Interviewer: What surface of the target does this binder cover?

Designer: Two helical stretches and the loop between them on RelE, an addiction module toxin from Caulobacter. The binder is an antibody Fv with a heavy chain, HC, and a light chain, LC. Every structure and binding outcome here is predicted, and none is measured.

Interviewer: The target sequence is: MYRVVVTSAAMADVDYLEDWLLARGAHYALDLSDTLGAAVDRLFDHPQRAPMSRDGRYRELYVTFHSNQYVIQYRVRGDRVTIARIRHSLERR

The starting design is: VH: QVQLQESGPGLVKPSQTLSLTCSFSGFLFSQDRTILGWIRQPSGKGLEWLAHIAFIDFKLYNPSLKSRLTISKDTSKNQVSLKITSVTAADTAVYFCARISRRTGAFDSWGQGTLVTVSS VL: DIQMTQSTSSLSASVGDRVTITCRASQSVKKYLNWYQQKPGKAVKLLIYWVDKLQSGVPSRFSGSGSGTDYTLTISSLQQEDFATYFCQQYYDMPRTFGQGTKLEIK

Predicted complex (target, then binder):
Amino acid sequence: MYRVVVTSAAMADVDYLEDWLLARGAHYALDLSDTLGAAVDRLFDHPQRAPMSRDGRYRELYVTFHSNQYVIQYRVRGDRVTIARIRHSLERR
Amino acid sequence: QVQLQESGPGLVKPSQTLSLTCSFSGFLFSQDRTILGWIRQPSGKGLEWLAHIAFIDFKLYNPSLKSRLTISKDTSKNQVSLKITSVTAADTAVYFCARISRRTGAFDSWGQGTLVTVSS
Amino acid sequence: DIQMTQSTSSLSASVGDRVTITCRASQSVKKYLNWYQQKPGKAVKLLIYWVDKLQSGVPSRFSGSGSGTDYTLTISSLQQEDFATYFCQQYYDMPRTFGQGTKLEIK
């Protein structure tokens, strides 16, 4: 089982994504953190199944939440999984 | 302690622009990641959501009224304003300012309302 | 827009009564429903959010229930200060919409 660590930057990213959804009137805005938390929990067992980013710096787990797609960017080193950033998939463009 | 206070013109003539201001205290708009909205109530009738503005400067309007509404903020004055253009008697109502809570997703704090009458 | 209907516009009741106020949505609002209390000349007060969660400072005699299209506010033992108008409000879909209100009057 891996140890999963969420950085302060990734925590602030979730706050920003929730603020954005709430401002747009999305009823599910306050459910986003639970959905992302459940996706992060899947990394305890098999964190190396998600593909690497094109630049090779991160593994990228994609999460669909209602009509939006988010990407969890993380690294695996030994038994440690570090969640570096969480972004709306279109913001990466 | 969160406080919201509406101010408005009281009486507005048809076809003019109605301007409303919500002054707030007990929180900081950006630091507390706040959303403030406007709701109105015609006499003896239900409540109608008009618009809200978030600290990230995103604005959302009721589609039925969108062409006539403008919401804005002045964070240096702790104020949010609403303008309604081309008013008619149907715009006669009590106008409320209210805060959307991040904890509840609901309007958890309301002002006492200000009556606006549209009359010749 | 999602229409919210409170079929009873006025209810008469006595102190101590159990009172139930109903709210129906034109489509499922999937528990994204709040209840508010309004007294004349006073700020509107949030009572219940997300169907059944009490707002801070709201007495435990208030409760909410429901799912889908049908929702209920219950006051288990009516007090003098509970005579007011009660509104449901959905936030499942924008715009946020309110019921027409149910006025609770002293019998």

Numbering runs sequentially along each chain, and the best design so far serves as the reference. What happens with HC I35L + LC Y32L?

Designer: Predicted binding is greatly reduced. In the reference, HC I35 in CDR-H1 rests against target L22 and A23, while LC Y32 in CDR-L1 lies against target H27 and hydrogen-bonds to D31. Leucine changes the branching of the first and removes the ring and hydroxyl of the second. The variant has no reliable pose, and neither swap can be blamed alone.

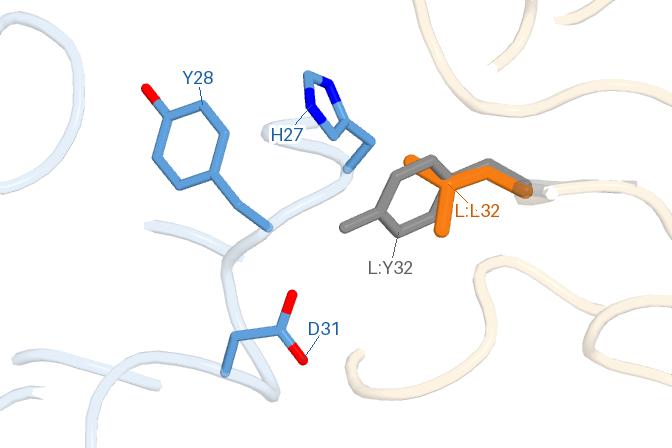
LC Y32L overlaid on the reference pose near target H27, Y28 and D31, with the old side chain gray, the new one orange and target residues blue. Here and below, any dashes link polar atoms that lie close in one sampled model; only those that persist from model to model count as bonds in the text.

Interviewer: What about HC F55W, in CDR-H2?

Designer: Predicted binding is essentially unchanged, so the reference stays. Phenylalanine touches target D19, and the larger tryptophan also reaches Y16 and A23. Meanwhile HC R33 gives up target D15, salt bridge included, for Y16, and HC R102 loses its salt bridge to target E18. The gains and losses may cancel.

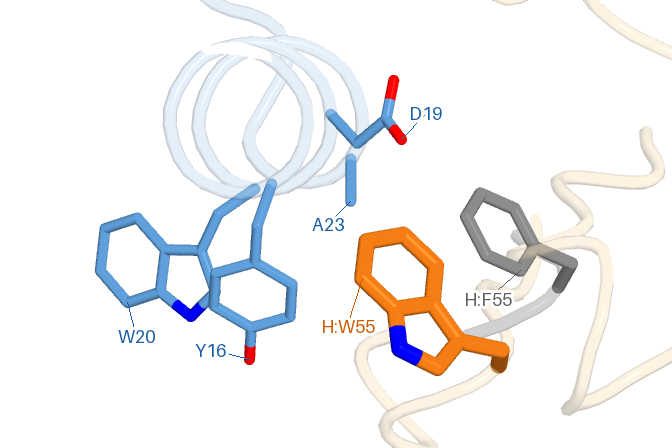
HC F55W beside target Y16, D19, W20 and A23.

Interviewer: And HC S30E + HC F55W?

Designer: Predicted binding is improved, and this becomes the reference. The tryptophan makes the same exchanges as before, and HC I100 now meets target L22. Since HC F55W alone is neutral, the glutamate appears to make the difference, at least alongside tryptophan. Yet neither serine nor glutamate at this CDR-H1 position holds a steady contact, so the contacts don't explain how.

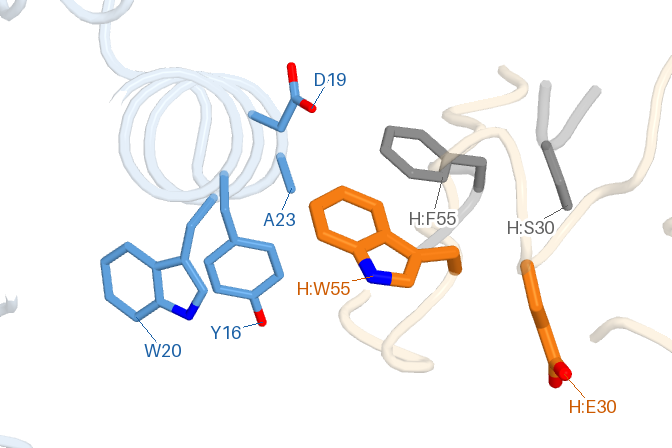
HC S30E + HC F55W, shown with target Y16, D19, W20 and A23.

Interviewer: How does LC Y91A fare?

Designer: It sharply reduces predicted binding. This CDR-L3 tyrosine sits against H27 in the target's loop, and with alanine the binder cannot be placed with confidence. A methyl group probably cannot replace the ring's support for that histidine or for the surrounding antibody loops.

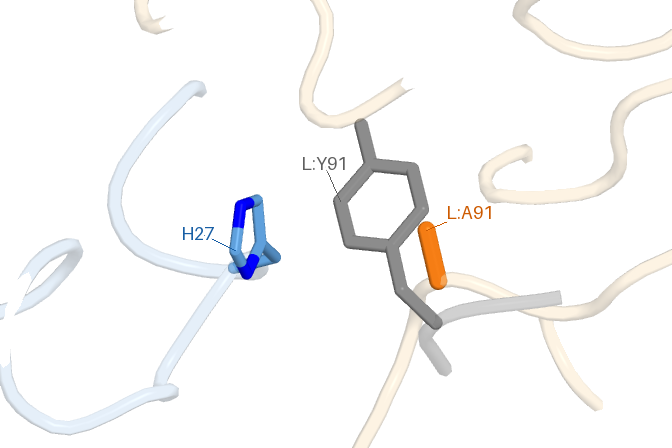
LC Y91A next to target H27.

Interviewer: What comes of HC R102Y + LC Y32L?

Designer: Predicted binding is much reduced, and the pose shifts. In CDR-H3, HC R102 forms a salt bridge with target D19. Tyrosine instead hydrogen-bonds to D19, touches L22 and makes a backbone hydrogen bond to H27. The LC leucine meets target Y28 and L30 in place of H27 and D31, and HC I35 loses target L22 and A23. The new contacts apparently fail to repay those lost.

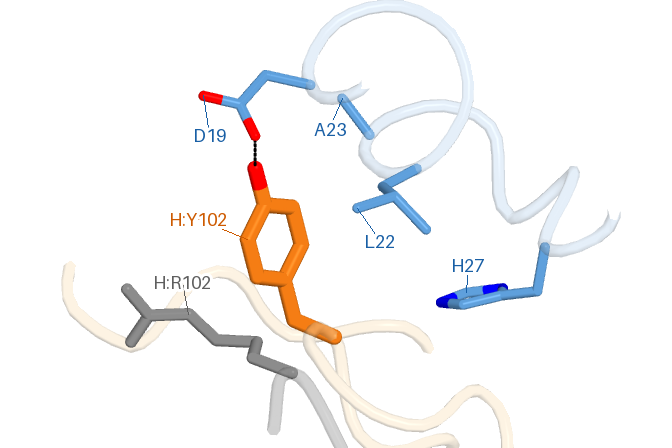
HC R102Y with target D19, L22, A23 and H27, the reference binder overlaid on the variant's pose.

Interviewer: Take HC R33K + LC Y92W.

Designer: There is a large reduction in predicted binding, with no dependable pose. HC R33 lies against target Y16 and pairs with D19, while LC Y92 holds target H27 through packing and a backbone hydrogen bond. Lysine keeps the charge but lacks arginine's flat, branched tip, and tryptophan adds bulk. Either could spoil the fit.

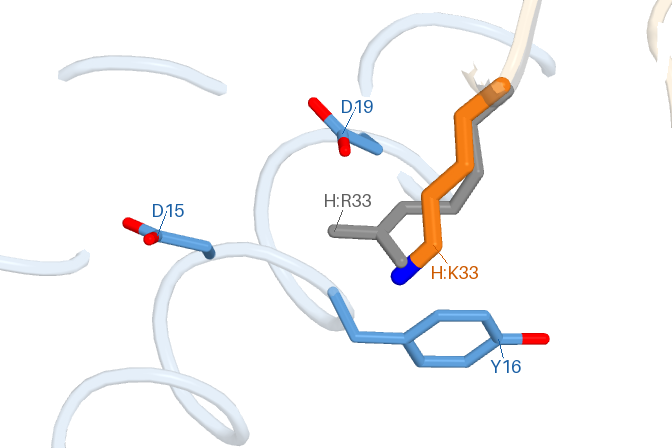
HC R33K overlaid on the reference pose, with target D15, Y16 and D19.

Interviewer: What does HC A54Y + HC R102H do?

Designer: It greatly reduces predicted binding. HC A54 in CDR-H2 contacts target A23, where a tyrosine may not fit. Histidine, shorter than arginine and mostly neutral, is unlikely to keep the salt bridge to target D19. With no trustworthy pose, both remain inferences.

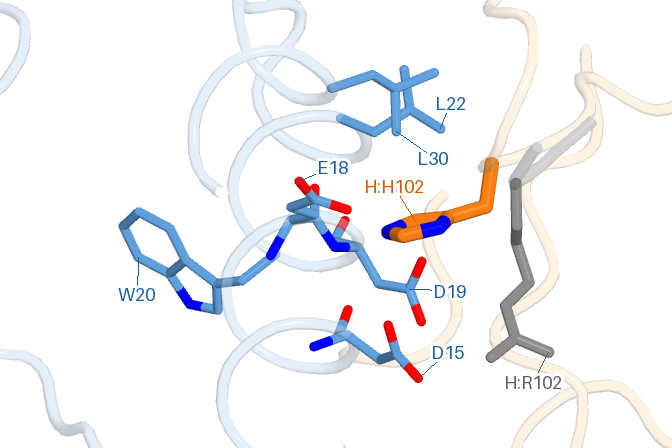
HC R102H overlaid on the reference pose, among target D15, E18, D19, W20, L22 and L30.

Interviewer: And HC F58E + HC G105L?

Designer: Predicted binding is reduced. HC F58 in CDR-H2 covers target A23 and R24. Glutamate keeps R24 and forms a salt bridge with it, but loses A23. In CDR-H3, leucine presses against target L22 and L30, which glycine only grazes. However, HC I100 loses target L22, and LC Y32 loses its hydrogen bond to target D31. The missing ring or the added bulk may cost more than the new contacts provide.

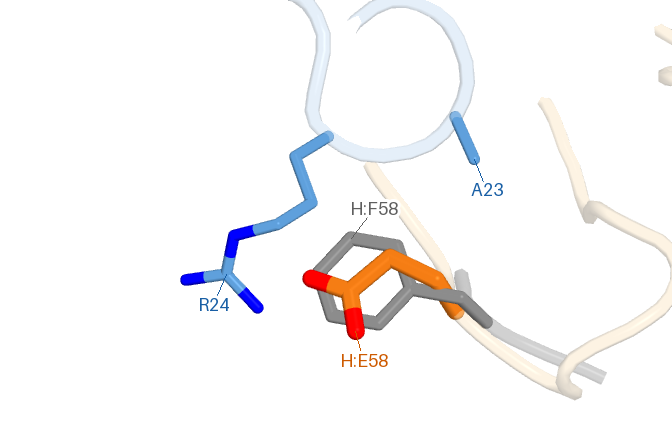
HC F58E beside target A23 and R24.

Interviewer: How about LC Y32N + LC Y91S?

Designer: Predicted binding is severely reduced, and no pose is convincing. Both tyrosines lie against target H27, and LC Y32 also bonds to target D31. Small polar replacements would probably leave the histidine poorly covered. Given LC Y91A, losing that ring alone might suffice.

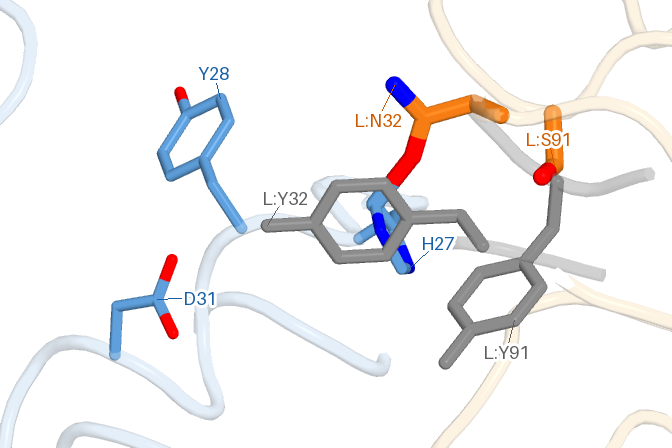
LC Y32N + LC Y91S with target H27, Y28 and D31.

Interviewer: What is the result of HC L36I + HC L60N?

Designer: Greatly reduced predicted binding, without a reliable pose. HC L36 in CDR-H1 has no lasting target contact, while HC L60 in CDR-H2 leans on target R24. Polar asparagine may suit the arginine's hydrocarbon stem less well, or isoleucine may disturb the antibody's own packing.

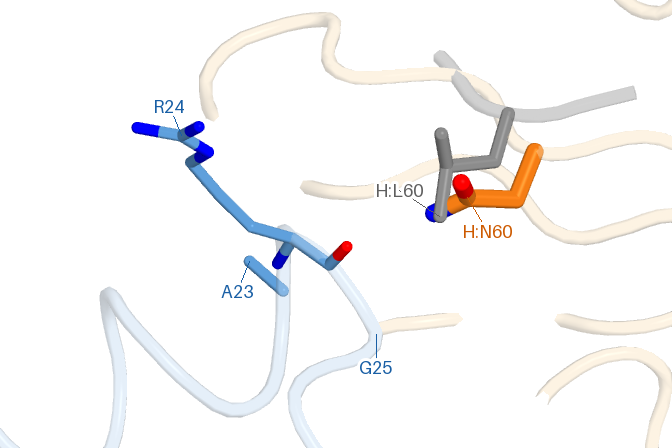
HC L60N near target A23, R24 and G25.

Interviewer: And of HC L60I + HC F107Y?

Designer: Again predicted binding is far reduced, and the placement is uncertain. Isoleucine reshapes the side chain that meets target R24. HC F107 in CDR-H3 has no steady hold on the target, so its added hydroxyl might act within the antibody. Both swaps look conservative, and their effects cannot be separated.

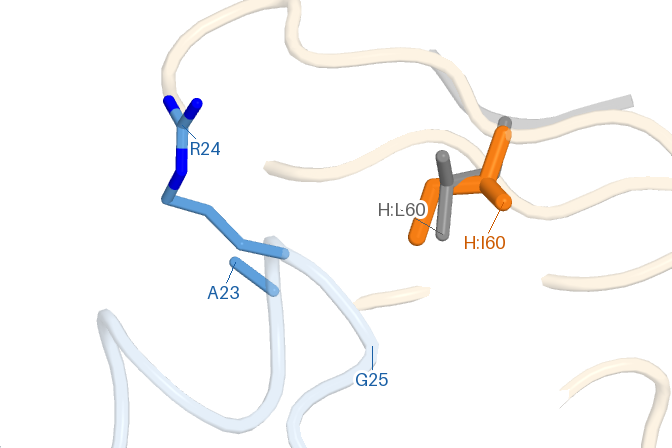
HC L60I near target A23, R24 and G25.

Interviewer: What happens with HC S101M + LC Y32S?

Designer: Predicted binding is steeply reduced. HC S101 in CDR-H3 only brushes target L22, and methionine may need more room than it has. The LC serine lacks the ring that meets target H27 and probably the reach for D31. There is no credible pose to check either idea against.

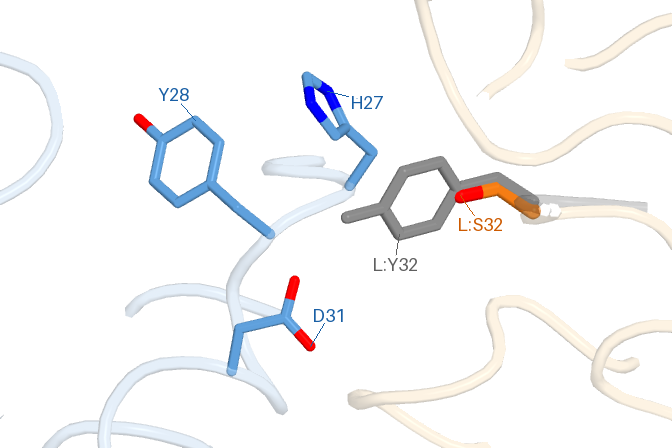
LC Y32S overlaid on the reference pose, with target H27, Y28 and D31.

Interviewer: And LC Y32T by itself?

Designer: Predicted binding is about unchanged, and the reference keeps its tyrosine. Threonine scarcely reaches target H27 and makes no hydrogen bond to D31, so the ring and that bond seem dispensable. The earlier losses involving this position may therefore come from the partner swaps, although threonine could simply be better tolerated than leucine, asparagine or serine.

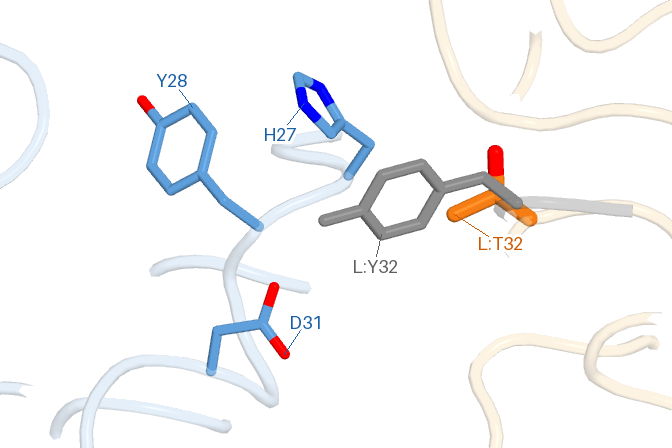
LC Y32T with target H27, Y28 and D31.

Interviewer: How does HC T104N + LC D52S fare?

Designer: It improves predicted binding, and both swaps carry forward. In CDR-H3, asparagine skims target L30 just as threonine does. In CDR-L2, neither aspartate nor serine steadily touches the target. HC L60 also loses its contact with target R24. The contacts don't account for the gain, and neither swap can claim it alone.

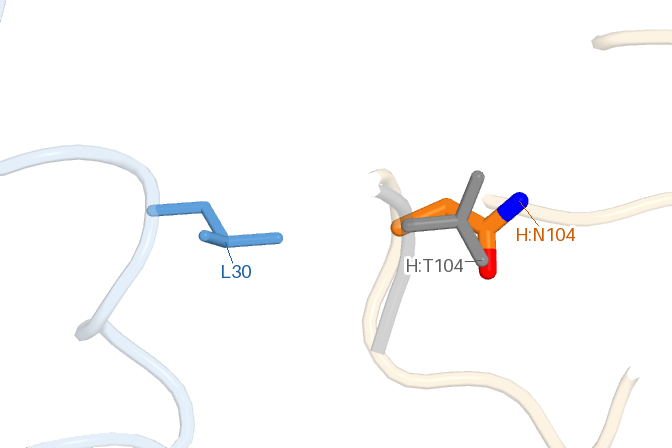
HC T104N beside target L30.

Interviewer: What about HC W55G + LC Y32L?

Designer: Predicted binding is greatly reduced. In the reference the tryptophan spans target Y16, D19, W20 and A23, and glycine holds none of them. HC R33 moves from target Y16 back to D15, while HC A54 and HC I100 lose their contacts. The LC leucine keeps target H27 but not the bond to D31. Since threonine loses that bond harmlessly, I suspect the missing tryptophan, though this pair cannot prove it.

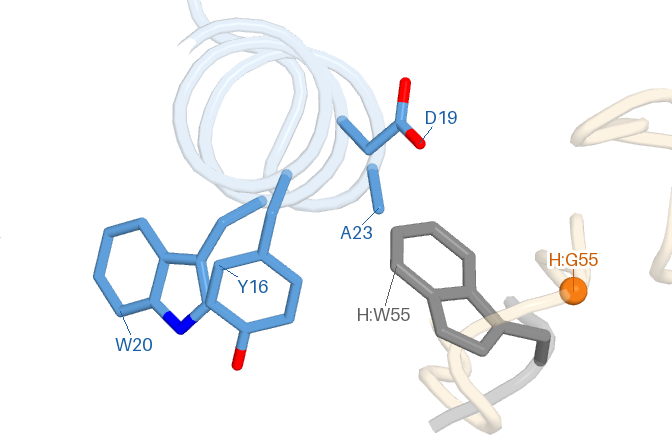
HC W55G with target Y16, D19, W20 and A23.

Interviewer: And HC I56D?

Designer: Predicted binding is improved, making this the reference. The CDR-H2 isoleucine has only glancing contact with target Y16 and W20, whereas aspartate forms a salt bridge with target R24. HC A54 loses target A23, but turning an underused hydrophobic side chain into a charge partner seems to outweigh that. Unlike HC F58E, this swap pairs with the arginine while leaving the phenylalanine against it.

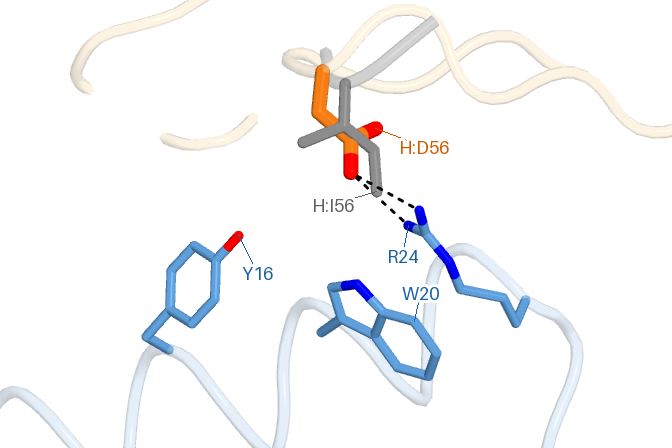
HC I56D with target Y16, W20 and R24.

Interviewer: Which design is best overall?

Designer: The one carrying HC S30E + HC F55W + HC I56D + HC T104N + LC D52S. Its predicted binding is greatly improved over the start, and its interface is modelled with confidence.

Its sequence is: VH: QVQLQESGPGLVKPSQTLSLTCSFSGFLFEQDRTILGWIRQPSGKGLEWLAHIAWDDFKLYNPSLKSRLTISKDTSKNQVSLKITSVTAADTAVYFCARISRRNGAFDSWGQGTLVTVSS VL: DIQMTQSTSSLSASVGDRVTITCRASQSVKKYLNWYQQKPGKAVKLLIYWVSKLQSGVPSRFSGSGSGTDYTLTISSLQQEDFATYFCQQYYDMPRTFGQGTKLEIK

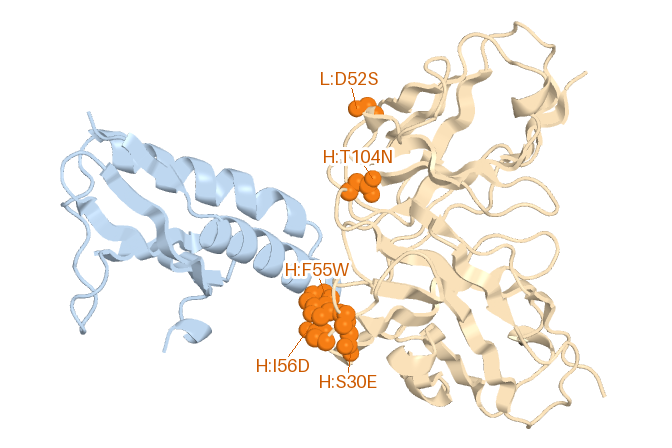
The whole final complex, with the target pale blue, the binder pale orange and side chains that differ from the start as orange spheres.

Interviewer: So what does this target want from a binder?

Designer: Along the target helix from Y16 to R24, the predictions favor hydrophobic cover flanked by matching charges. HC W55 supplies a broad aromatic face, HC I35 and HC I100 meet target L22, and HC H52 hydrogen-bonds to the backbone of target A23. HC R33 and HC R102 offer positive charge to target D19. Target R24 takes a negative charge from HC D56, with HC F58 and HC L60 nestled against it.

At the target's loop, they favor LC M94 against G25 and LC Y92 against H27. LC Y91 is worth keeping even though it is not among the final direct contacts, while LC Y32 can give way to threonine. HC E30 and the pair HC N104 and LC S52 are favored for reasons the contacts don't reveal.

The predictions argue most directly against shrinking LC Y91 to alanine. From paired swaps only, they also discourage replacing the two arginines, stripping the rings from HC W55 or HC F58, altering HC I35 or HC L60, and adding bulk at HC A54, HC S101 or HC G105.